Interviewer: The target is GldH, a gliding motility lipoprotein from Bacteroidota. Its sequence is: MKKIFLFTMIALFFAGCAKKGNVYEEYYSFDNGLWERFQKLDFEIPVEKPGKLYDIIMVLEYDVNFPEDKIPFHIIMEMPNGEERIKEYHPRIRSHKGSIYGKIEDGKATQEVVLRTKHSFQEEGTAKINIECFYPKYTIKGIYSVGIVMRRSEKE
The binder is a nanobody, numbered straight along its chain, and it starts as: QVQLVESGGGLVQAGGSLRLSCAASESISSFRAMGWFRQAPGPEREFVATIDLRDGWKYYRNSVKGRFTISRDNAKNTVYLQMNNMKPEDTAVYYCAASTTDPSSDEEKYAYWGQGTQVTVSS

Predicted complex (target, then binder):
Amino acid sequence: MKKIFLFTMIALFFAGCAKKGNVYEEYYSFDNGLWERFQKLDFEIPVEKPGKLYDIIMVLEYDVNFPEDKIPFHIIMEMPNGEERIKEYHPRIRSHKGSIYGKIEDGKATQEVVLRTKHSFQEEGTAKINIECFYPKYTIKGIYSVGIVMRRSEKE
Amino acid sequence: QVQLVESGGGLVQAGGSLRLSCAASESISSFRAMGWFRQAPGPEREFVATIDLRDGWKYYRNSVKGRFTISRDNAKNTVYLQMNNMKPEDTAVYYCAASTTDPSSDEEKYAYWGQGTQVTVSS
């Protein structure tokens, strides 16, 4: 005889608590800081509340001795309606005096790179971000992770 | 008064390429967005591509992604549409459009329009 147990869960919802936090956060990590360029960096962002404003941020973790002062990225965004948005982006990681811009811990630096501010989606669904690096090697040494964070924009 | 002049239209075989140009009568840096719409026989005008002239983001309708590339040359006050791997459904009159407001796929956001150039893709 199967007994069916009905489990009632009481969920407490916090209405009116509008503290900003990450609504999306995903990372690709590269073993030993070895990024094979043929590995696709694809991010699938569920859009549940169109019309709200979001900041979209690429998060980089790299070796403080990375050989270049800028890292060249090709960023493709596909909107929920299928429209594609594309930009080449060359974030500087090292100043002309040699100072690393990222926050340094244990020979690695973490840096936020703002891709969009106050971005509004026109419809719900899935937004997709593809990130490709145009570094001139098939194996990119000294990048440990690349992530996408999306958070609600702050009001002025 | 702003004038937009398209060129580069014509006849091409399926799989071929064309490059459209849109020359503006004033500096394109005075616009926020500049891009391309097209109108096939019968159907309404549809968005193809636009570029945000302030931040450099390029916007494409889904059906042209990977085949069409929008670009600009500020020194020539010109925006280009490189059309590769063309298909019969790309046959249309292509219009250049410009706006002082944010890029949009909505044609009503564009205040300035060219005369159009015919593009025909033979099967």
Every structure and binding outcome we discuss is the output of a prediction model, not a laboratory measurement. The first mutation is Lys58 to Thr. Is it predicted to strengthen or weaken the complex with the target?

Designer: Lys58 sits in CDR2, where its backbone hydrogen-bonds with the backbone of the target's Ile86. The mutation is predicted to weaken the complex, by a large margin, so the starting design remains the running best. The model finds no placement for Thr58 that it trusts. The contacts don't explain the drop, because the bond runs through the backbone, which threonine also has.

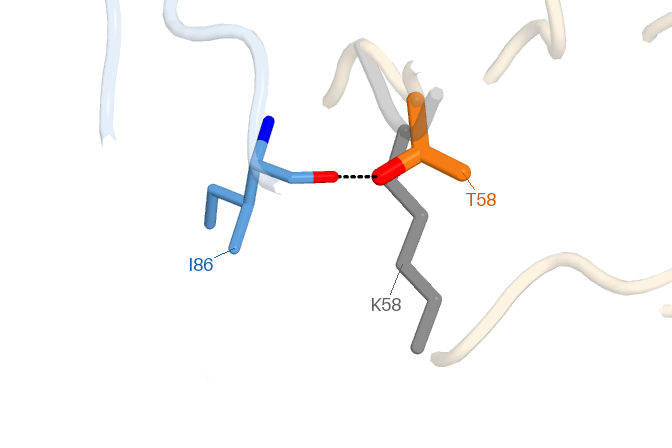
Lys58 to Thr beside the target's Ile86, with the old side chain in gray, the new one in orange and target residues in blue. In every panel, a dashed line is a polar contact in that particular model; only those that persist from model to model count as bonds in the text.

Interviewer: The next design changes three residues: Asp55 to Gln, Tyr59 to Ser and Ser105 to Asn. Is this set predicted to impair binding to the target?

Designer: Asp55, in CDR2, makes a salt bridge with the target's Arg116 and a backbone hydrogen bond to its Lys87. Tyr59, also in CDR2, packs against target Arg85 and hydrogen-bonds to Arg116. Ser105, in CDR3, hydrogen-bonds to target Glu83. Yes, predicted binding is impaired, and the running best stays. No reliable contacts emerge for the new residues. Glutamine is neutral, so losing the charge pair with Arg116 may contribute, but the three mutations can't be separated.

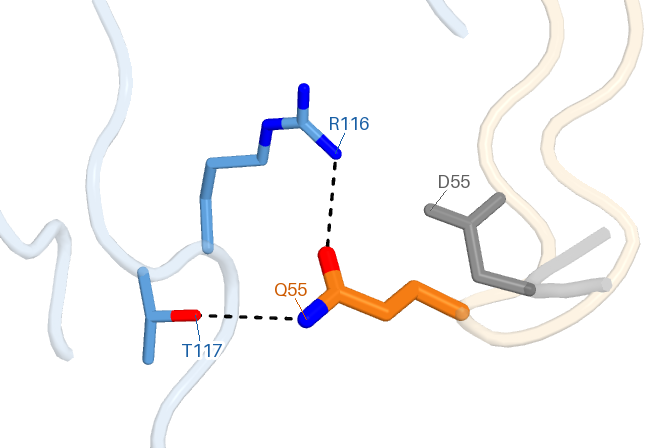
Asp55 to Gln, with the target's Arg116 and Thr117.

Interviewer: Now Asp55 to Tyr with Lys58 to Asn, again on the starting design. Does the pair leave predicted binding intact?

Designer: The old residues are the ones we've met: Asp55 holding target Arg116 and Lys87, and Lys58 pairing with Ile86 through its backbone. No, the pair impairs predicted binding severely, and it is not carried forward. The modelled position of both new residues is too uncertain to read. Tyrosine can't replace aspartate's negative charge opposite Arg116, which may be part of the problem, though Asn58 could matter as much.

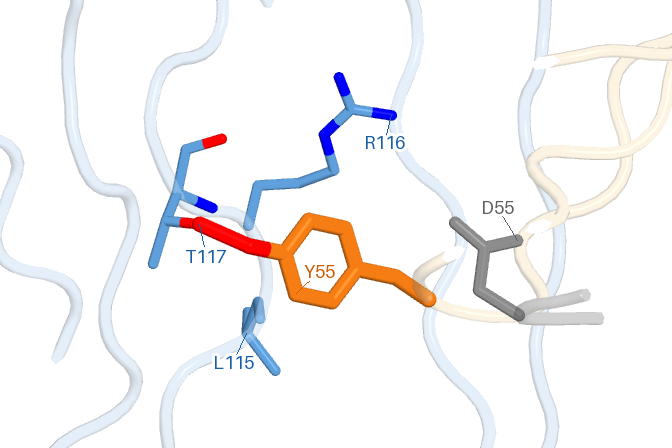
Asp55 to Tyr, with the target's Leu115, Arg116 and Thr117.

Interviewer: What's the predicted binding outcome of Trp57 to Asp together with Ser105 to Lys?

Designer: Trp57 is a broad CDR2 contact, lying against the target's Ile75, Met77, Arg85, Ile86, Lys87 and Arg116. Ser105 has its hydrogen bond to target Glu83. The outcome is a large reduction, so the running best is unchanged. Neither replacement gets a dependable position. A likely reason is that aspartate is far too small to cover the surface under the tryptophan, although Lys105 isn't tested apart from it.

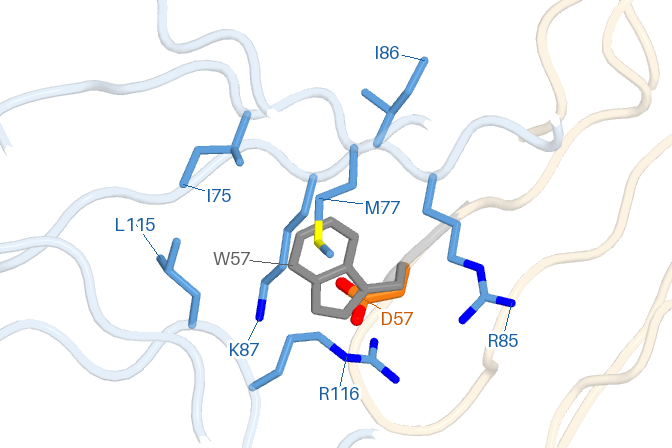
Trp57 to Asp laid onto the earlier design's pose, with the target's Ile75, Met77, Arg85, Ile86, Lys87, Leu115 and Arg116.

Interviewer: Any predicted binding penalty from Asp55 to Asn, Tyr59 to Ile and Ser105 to Arg together?

Designer: These positions cover the salt bridge to target Arg116, the tyrosine's contacts with Arg85 and Arg116, and the serine's bond to Glu83. Yes, a heavy penalty is predicted, and the starting design is still the running best. The model offers no trustworthy new contacts. Isoleucine can't form the side-chain hydrogen bond that tyrosine makes, and asparagine has no charge. Either loss could contribute, and the design doesn't tell us which.

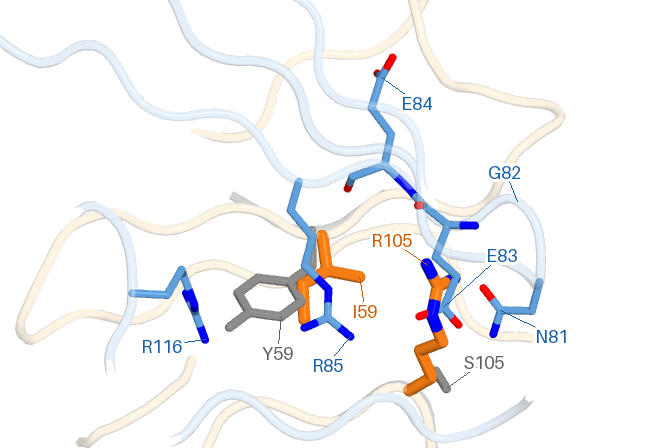
Tyr59 to Ile and Ser105 to Arg laid onto the earlier design's pose, with the target's Asn81, Gly82, Glu83, Glu84, Arg85 and Arg116.

Interviewer: Next, Trp57 to Glu and Tyr59 to Glu. Is the complex predicted to get stronger or weaker?

Designer: This removes two CDR2 aromatics, the wide tryptophan contact and the tyrosine beside target Arg85 and Arg116. The complex is predicted to be much weaker, and the mutations are dropped. Where the glutamates would settle is unclear. They could in principle attract the target's arginines, but they can't supply the lost aromatic surface, which is my best guess at the cause.

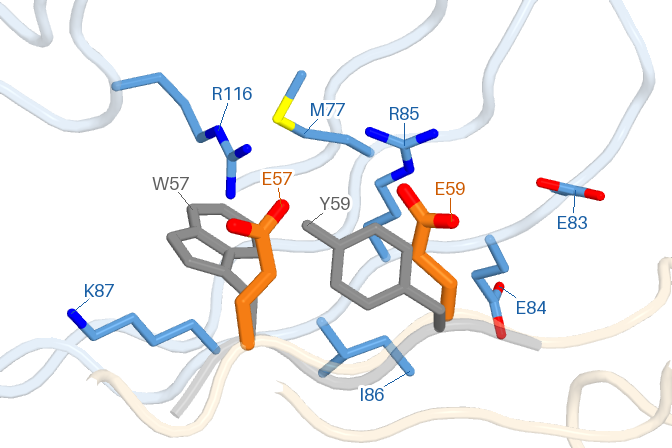
Trp57 to Glu and Tyr59 to Glu laid onto the earlier design's pose, with the target's Met77, Glu83, Glu84, Arg85, Ile86, Lys87 and Arg116.

Interviewer: Now a single mutation in CDR3, Pro103 to Leu. Is it predicted to impair binding?

Designer: Pro103 has no steady contact with the target. No, predicted binding improves, and Leu103 goes into the new running best. The leucine now rests against target Arg85, and its larger greasy side chain probably helps there. Other contacts shift too. Asp52 gains a salt bridge with target Arg116, while Tyr60 loses its backbone pairing with Glu84 and Asn62 its contact with Gly82. Arg32 also ends up near Arg116, a pairing of like charges.

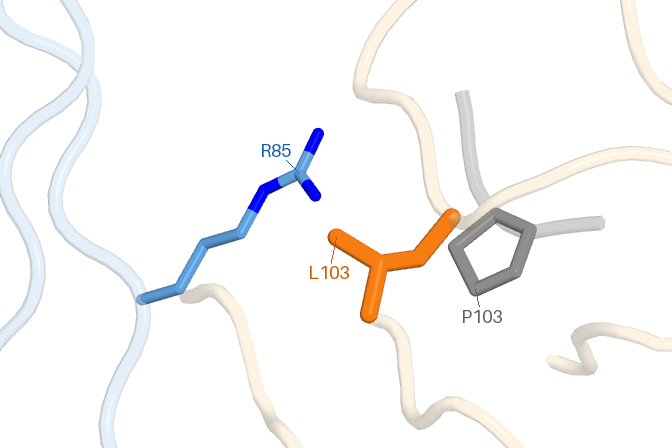
Pro103 to Leu, with the target's Arg85.

Interviewer: On that new background, Met34 to Ile, Asp52 to Asn and Leu53 to Ala. Is predicted binding left intact?

Designer: Met34, in CDR1, and Leu53, in CDR2, have no steady target contact. Asp52, in CDR2, has the salt bridge with target Arg116. No, predicted binding drops sharply, and the running best keeps all three original residues. The new side chains have no settled pose. Asn52 is neutral and can't keep the salt bridge, a plausible contributor, but the other two mutations may matter as well.

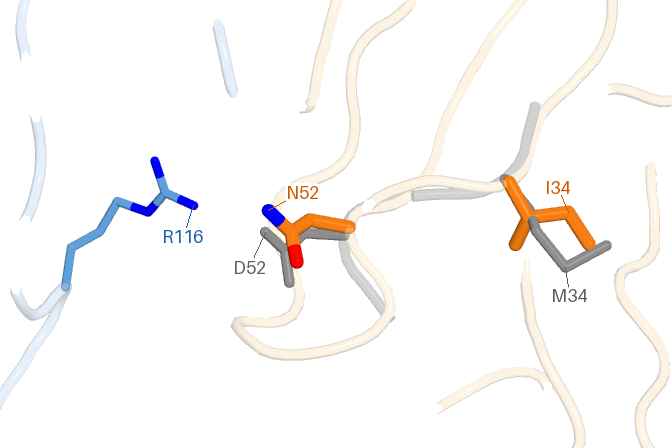
Asp52 to Asn and Met34 to Ile laid onto the earlier design's pose, with the target's Arg116.

Interviewer: Asp102 to Asn comes alone. What's the predicted outcome?

Designer: In the running best, Asp102 in CDR3 forms salt bridges with the target's Arg85 and Arg116. The prediction is a large reduction, so Asp102 stays. No clear contacts are modelled for Asn102. The two side chains are close in size, so the lost negative charge is the likely reason.

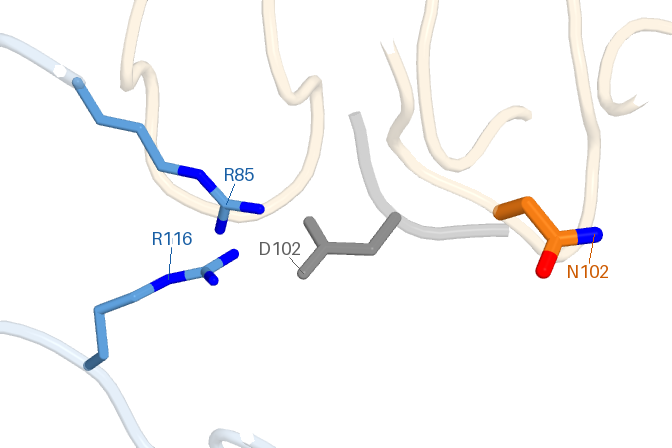
Asp102 to Asn laid onto the earlier design's pose, with the target's Arg85 and Arg116.

Interviewer: Three CDR2 mutations next: Asp55 to Tyr, Trp57 to Ile and Tyr59 to Val. Any predicted penalty?

Designer: Asp55 still bridges to target Arg116. Trp57 keeps its wide contact and now also hydrogen-bonds to the backbone of target Leu115. Tyr59 has moved over to Glu83 and Glu84. Yes, the predicted penalty is large, and nothing is carried forward. The model can't place the new trio with any confidence. Isoleucine is greasy but smaller than tryptophan and can't make its side-chain hydrogen bond, which may explain part of the loss.

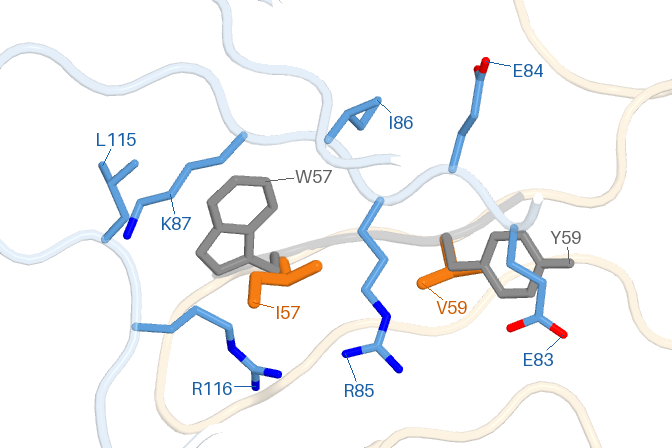
Trp57 to Ile and Tyr59 to Val laid onto the earlier design's pose, with the target's Glu83, Glu84, Arg85, Ile86, Lys87, Leu115 and Arg116.

Interviewer: Asp55 to Tyr returns, now with Leu103 to Asp. Stronger or weaker, by prediction?

Designer: Asp55 has its salt bridge to target Arg116, and Leu103 its contact with Arg85. The complex is predicted to be stronger, and both mutations enter the running best. Tyr55 keeps the backbone bond to target Lys87, lies along Val114 to Thr117 and hydrogen-bonds to Thr117. Asp103 makes salt bridges with Arg85 and Arg116, while Asp102 loses its own. Perhaps the negative charge has simply moved from 55 to 103, freeing 55 for a neutral residue, but the pair is never split.

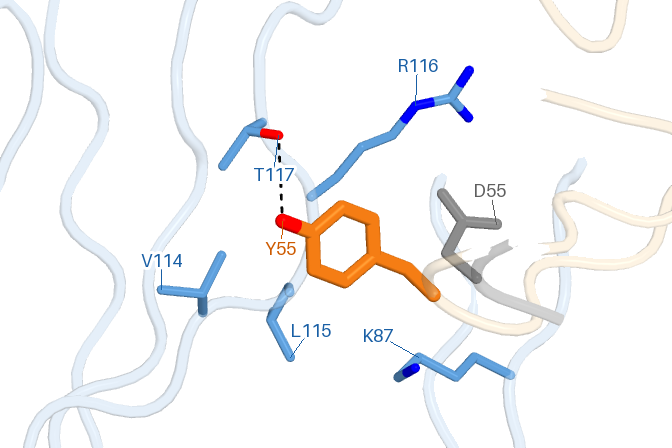
Asp55 to Tyr, with the target's Lys87, Val114, Leu115, Arg116 and Thr117.

Interviewer: What about Leu53 to Ala, Tyr55 back to Asp, and Lys58 to Thr? Is predicted binding impaired?

Designer: Leu53 touches nothing steadily, Tyr55 has the contacts just described, and Lys58 pairs with target Ile86. Yes, it is impaired, and the running best holds. Here the pose is readable. Asp55 regains its salt bridge with target Arg116, and Thr58 keeps the backbone pairing while its side chain adds a bond to Ile86's backbone. Asp103 loses its backbone bond to Arg85. With gains and losses mixed, the contacts don't single out a cause.

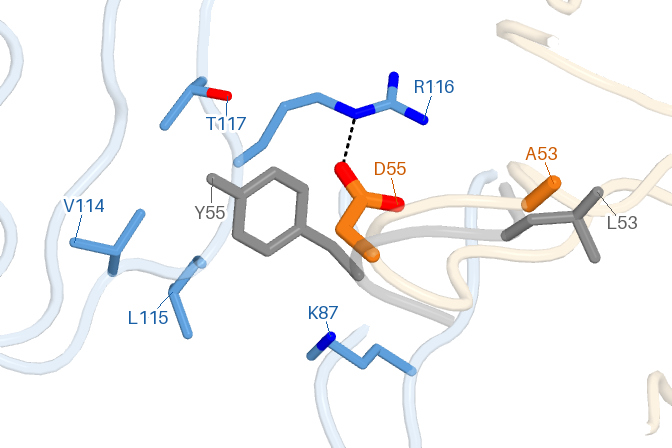
Tyr55 to Asp and Leu53 to Ala, with the target's Lys87, Val114, Leu115, Arg116 and Thr117.

Interviewer: Then Trp57 to Phe with Asp103 to Leu. Does that leave predicted binding intact?

Designer: Trp57 has its broad contact plus the bond to target Leu115's backbone, and Asp103 its salt bridges with Arg85 and Arg116. No, it impairs predicted binding badly, and both old residues stay. Neither newcomer has a reliable pose. Phenylalanine is aromatic but smaller and can't form that hydrogen bond, and leucine has no charge. Both losses may count.

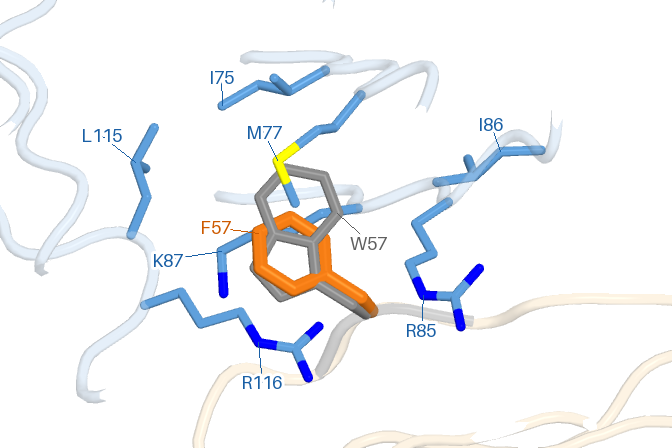
Trp57 to Phe laid onto the earlier design's pose, with the target's Ile75, Met77, Arg85, Ile86, Lys87, Leu115 and Arg116.

Interviewer: Tyr55 to Gln, Tyr59 to Asn and Asp106 to Asn. What's the predicted outcome?

Designer: Tyr55 lies along target residues 114 to 117, Tyr59 hydrogen-bonds to Glu83 and packs on it and Arg85, and Asp106, in CDR3, has no steady contact. It's a predicted improvement, and all three mutations join the running best. Gln55 keeps only the backbone bond to target Lys87. Asn59 keeps the bond to Glu83 and the contact with Arg85, and Asn106 just reaches Gln122. Tyr60 regains its backbone pairing with Glu84, and Trp57 now also packs on Leu115. Asparagine is polar enough to do tyrosine's job beside Glu83, but no single mutation earns the credit.

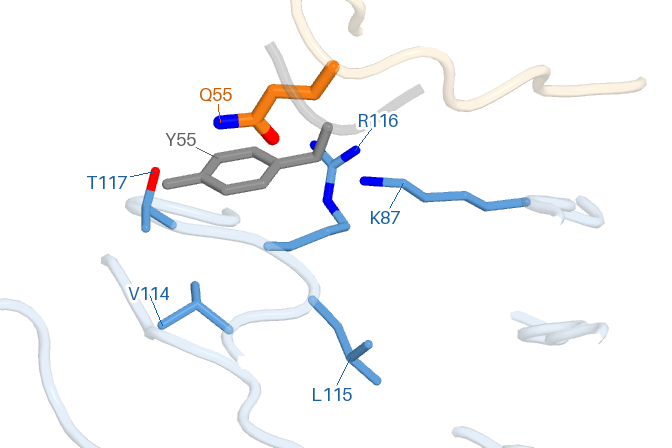
Tyr55 to Gln, with the target's Lys87, Val114, Leu115, Arg116 and Thr117.

Interviewer: And Asp52 to Gln, Gln55 to His and Asp103 to Gln. Any predicted penalty?

Designer: Asp52 now makes only a marginal contact with target Arg116, Gln55 has its backbone bond to Lys87, and Asp103 has the salt bridges with Arg85 and Arg116. Yes, a large penalty is predicted, and the set is rejected. No dependable contacts appear for the replacements. Neutral Gln103 can't keep those salt bridges, a likely contributor, though the other two changes cloud the picture.

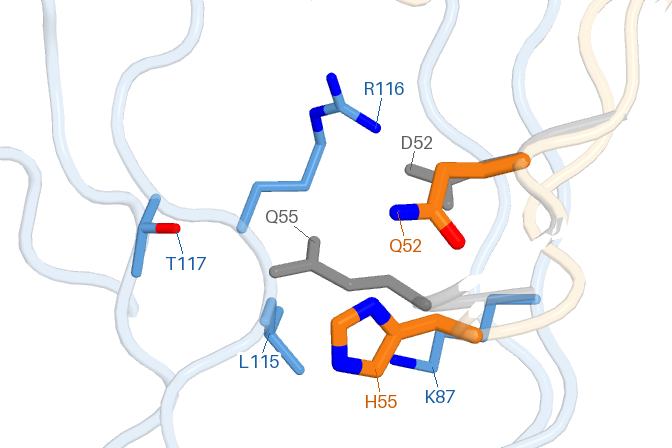
Gln55 to His and Asp52 to Gln laid onto the earlier design's pose, with the target's Lys87, Leu115, Arg116 and Thr117.

Interviewer: So which design finishes as the overall best?

Designer: The one carrying Gln55, Asn59, Asp103 and Asn106. It is predicted to bind far better than the start, with moderate confidence in its modelled interface. Its sequence is: QVQLVESGGGLVQAGGSLRLSCAASESISSFRAMGWFRQAPGPEREFVATIDLRQGWKNYRNSVKGRFTISRDNAKNTVYLQMNNMKPEDTAVYYCAASTTDDSSNEEKYAYWGQGTQVTVSS

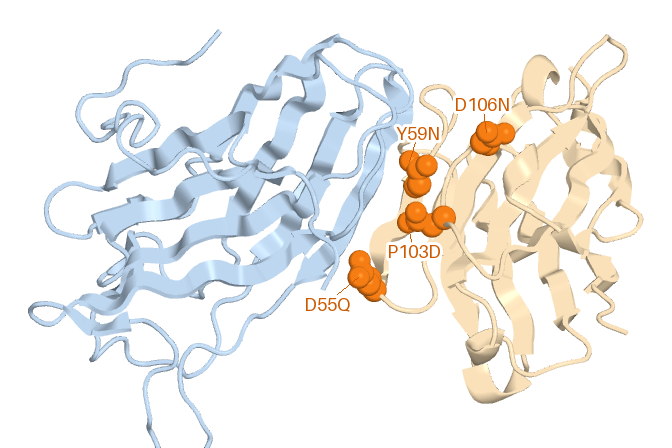
The whole final complex, with the target in pale blue, the binder in pale orange and the side chains that differ from the start as orange spheres.

Interviewer: What does this target want from a binder?

Designer: The predictions favor a large aromatic at 57, specifically tryptophan, over the target's Ile75, Met77, Ile86 and the nearby side chains. Asp, Glu, Ile and Phe all coincide with large losses there, though always alongside other mutations.

They also favor negative charge in CDR3 facing target Arg85 and Arg116. Asp102 matters in its own single test, and Asp103 appears in the best designs. Leucine at 103 beats proline on its own, but the later step to aspartate comes with Tyr55.

Position 55 is more forgiving. Asp, Tyr and Gln all keep the backbone bond to Lys87 where the pose is readable, but the neutral residues succeed only once Asp103 is present. At 59, a side chain that can hydrogen-bond to Glu83 suits the site. Tyr and Asn do this, while the sets with Ser, Ile, Val or Glu all fare worse.

Keep Lys58, since threonine alone is costly in the starting design, for reasons the contacts don't show. Ser105, which bonds to Glu83, and Asp52 are also safer left alone, though their replacements are only tested in groups. Lys65, untested, forms salt bridges with target Glu78 and Glu84 and looks worth keeping. Above all, avoid shrinking Trp57 or neutralizing the CDR3 aspartates.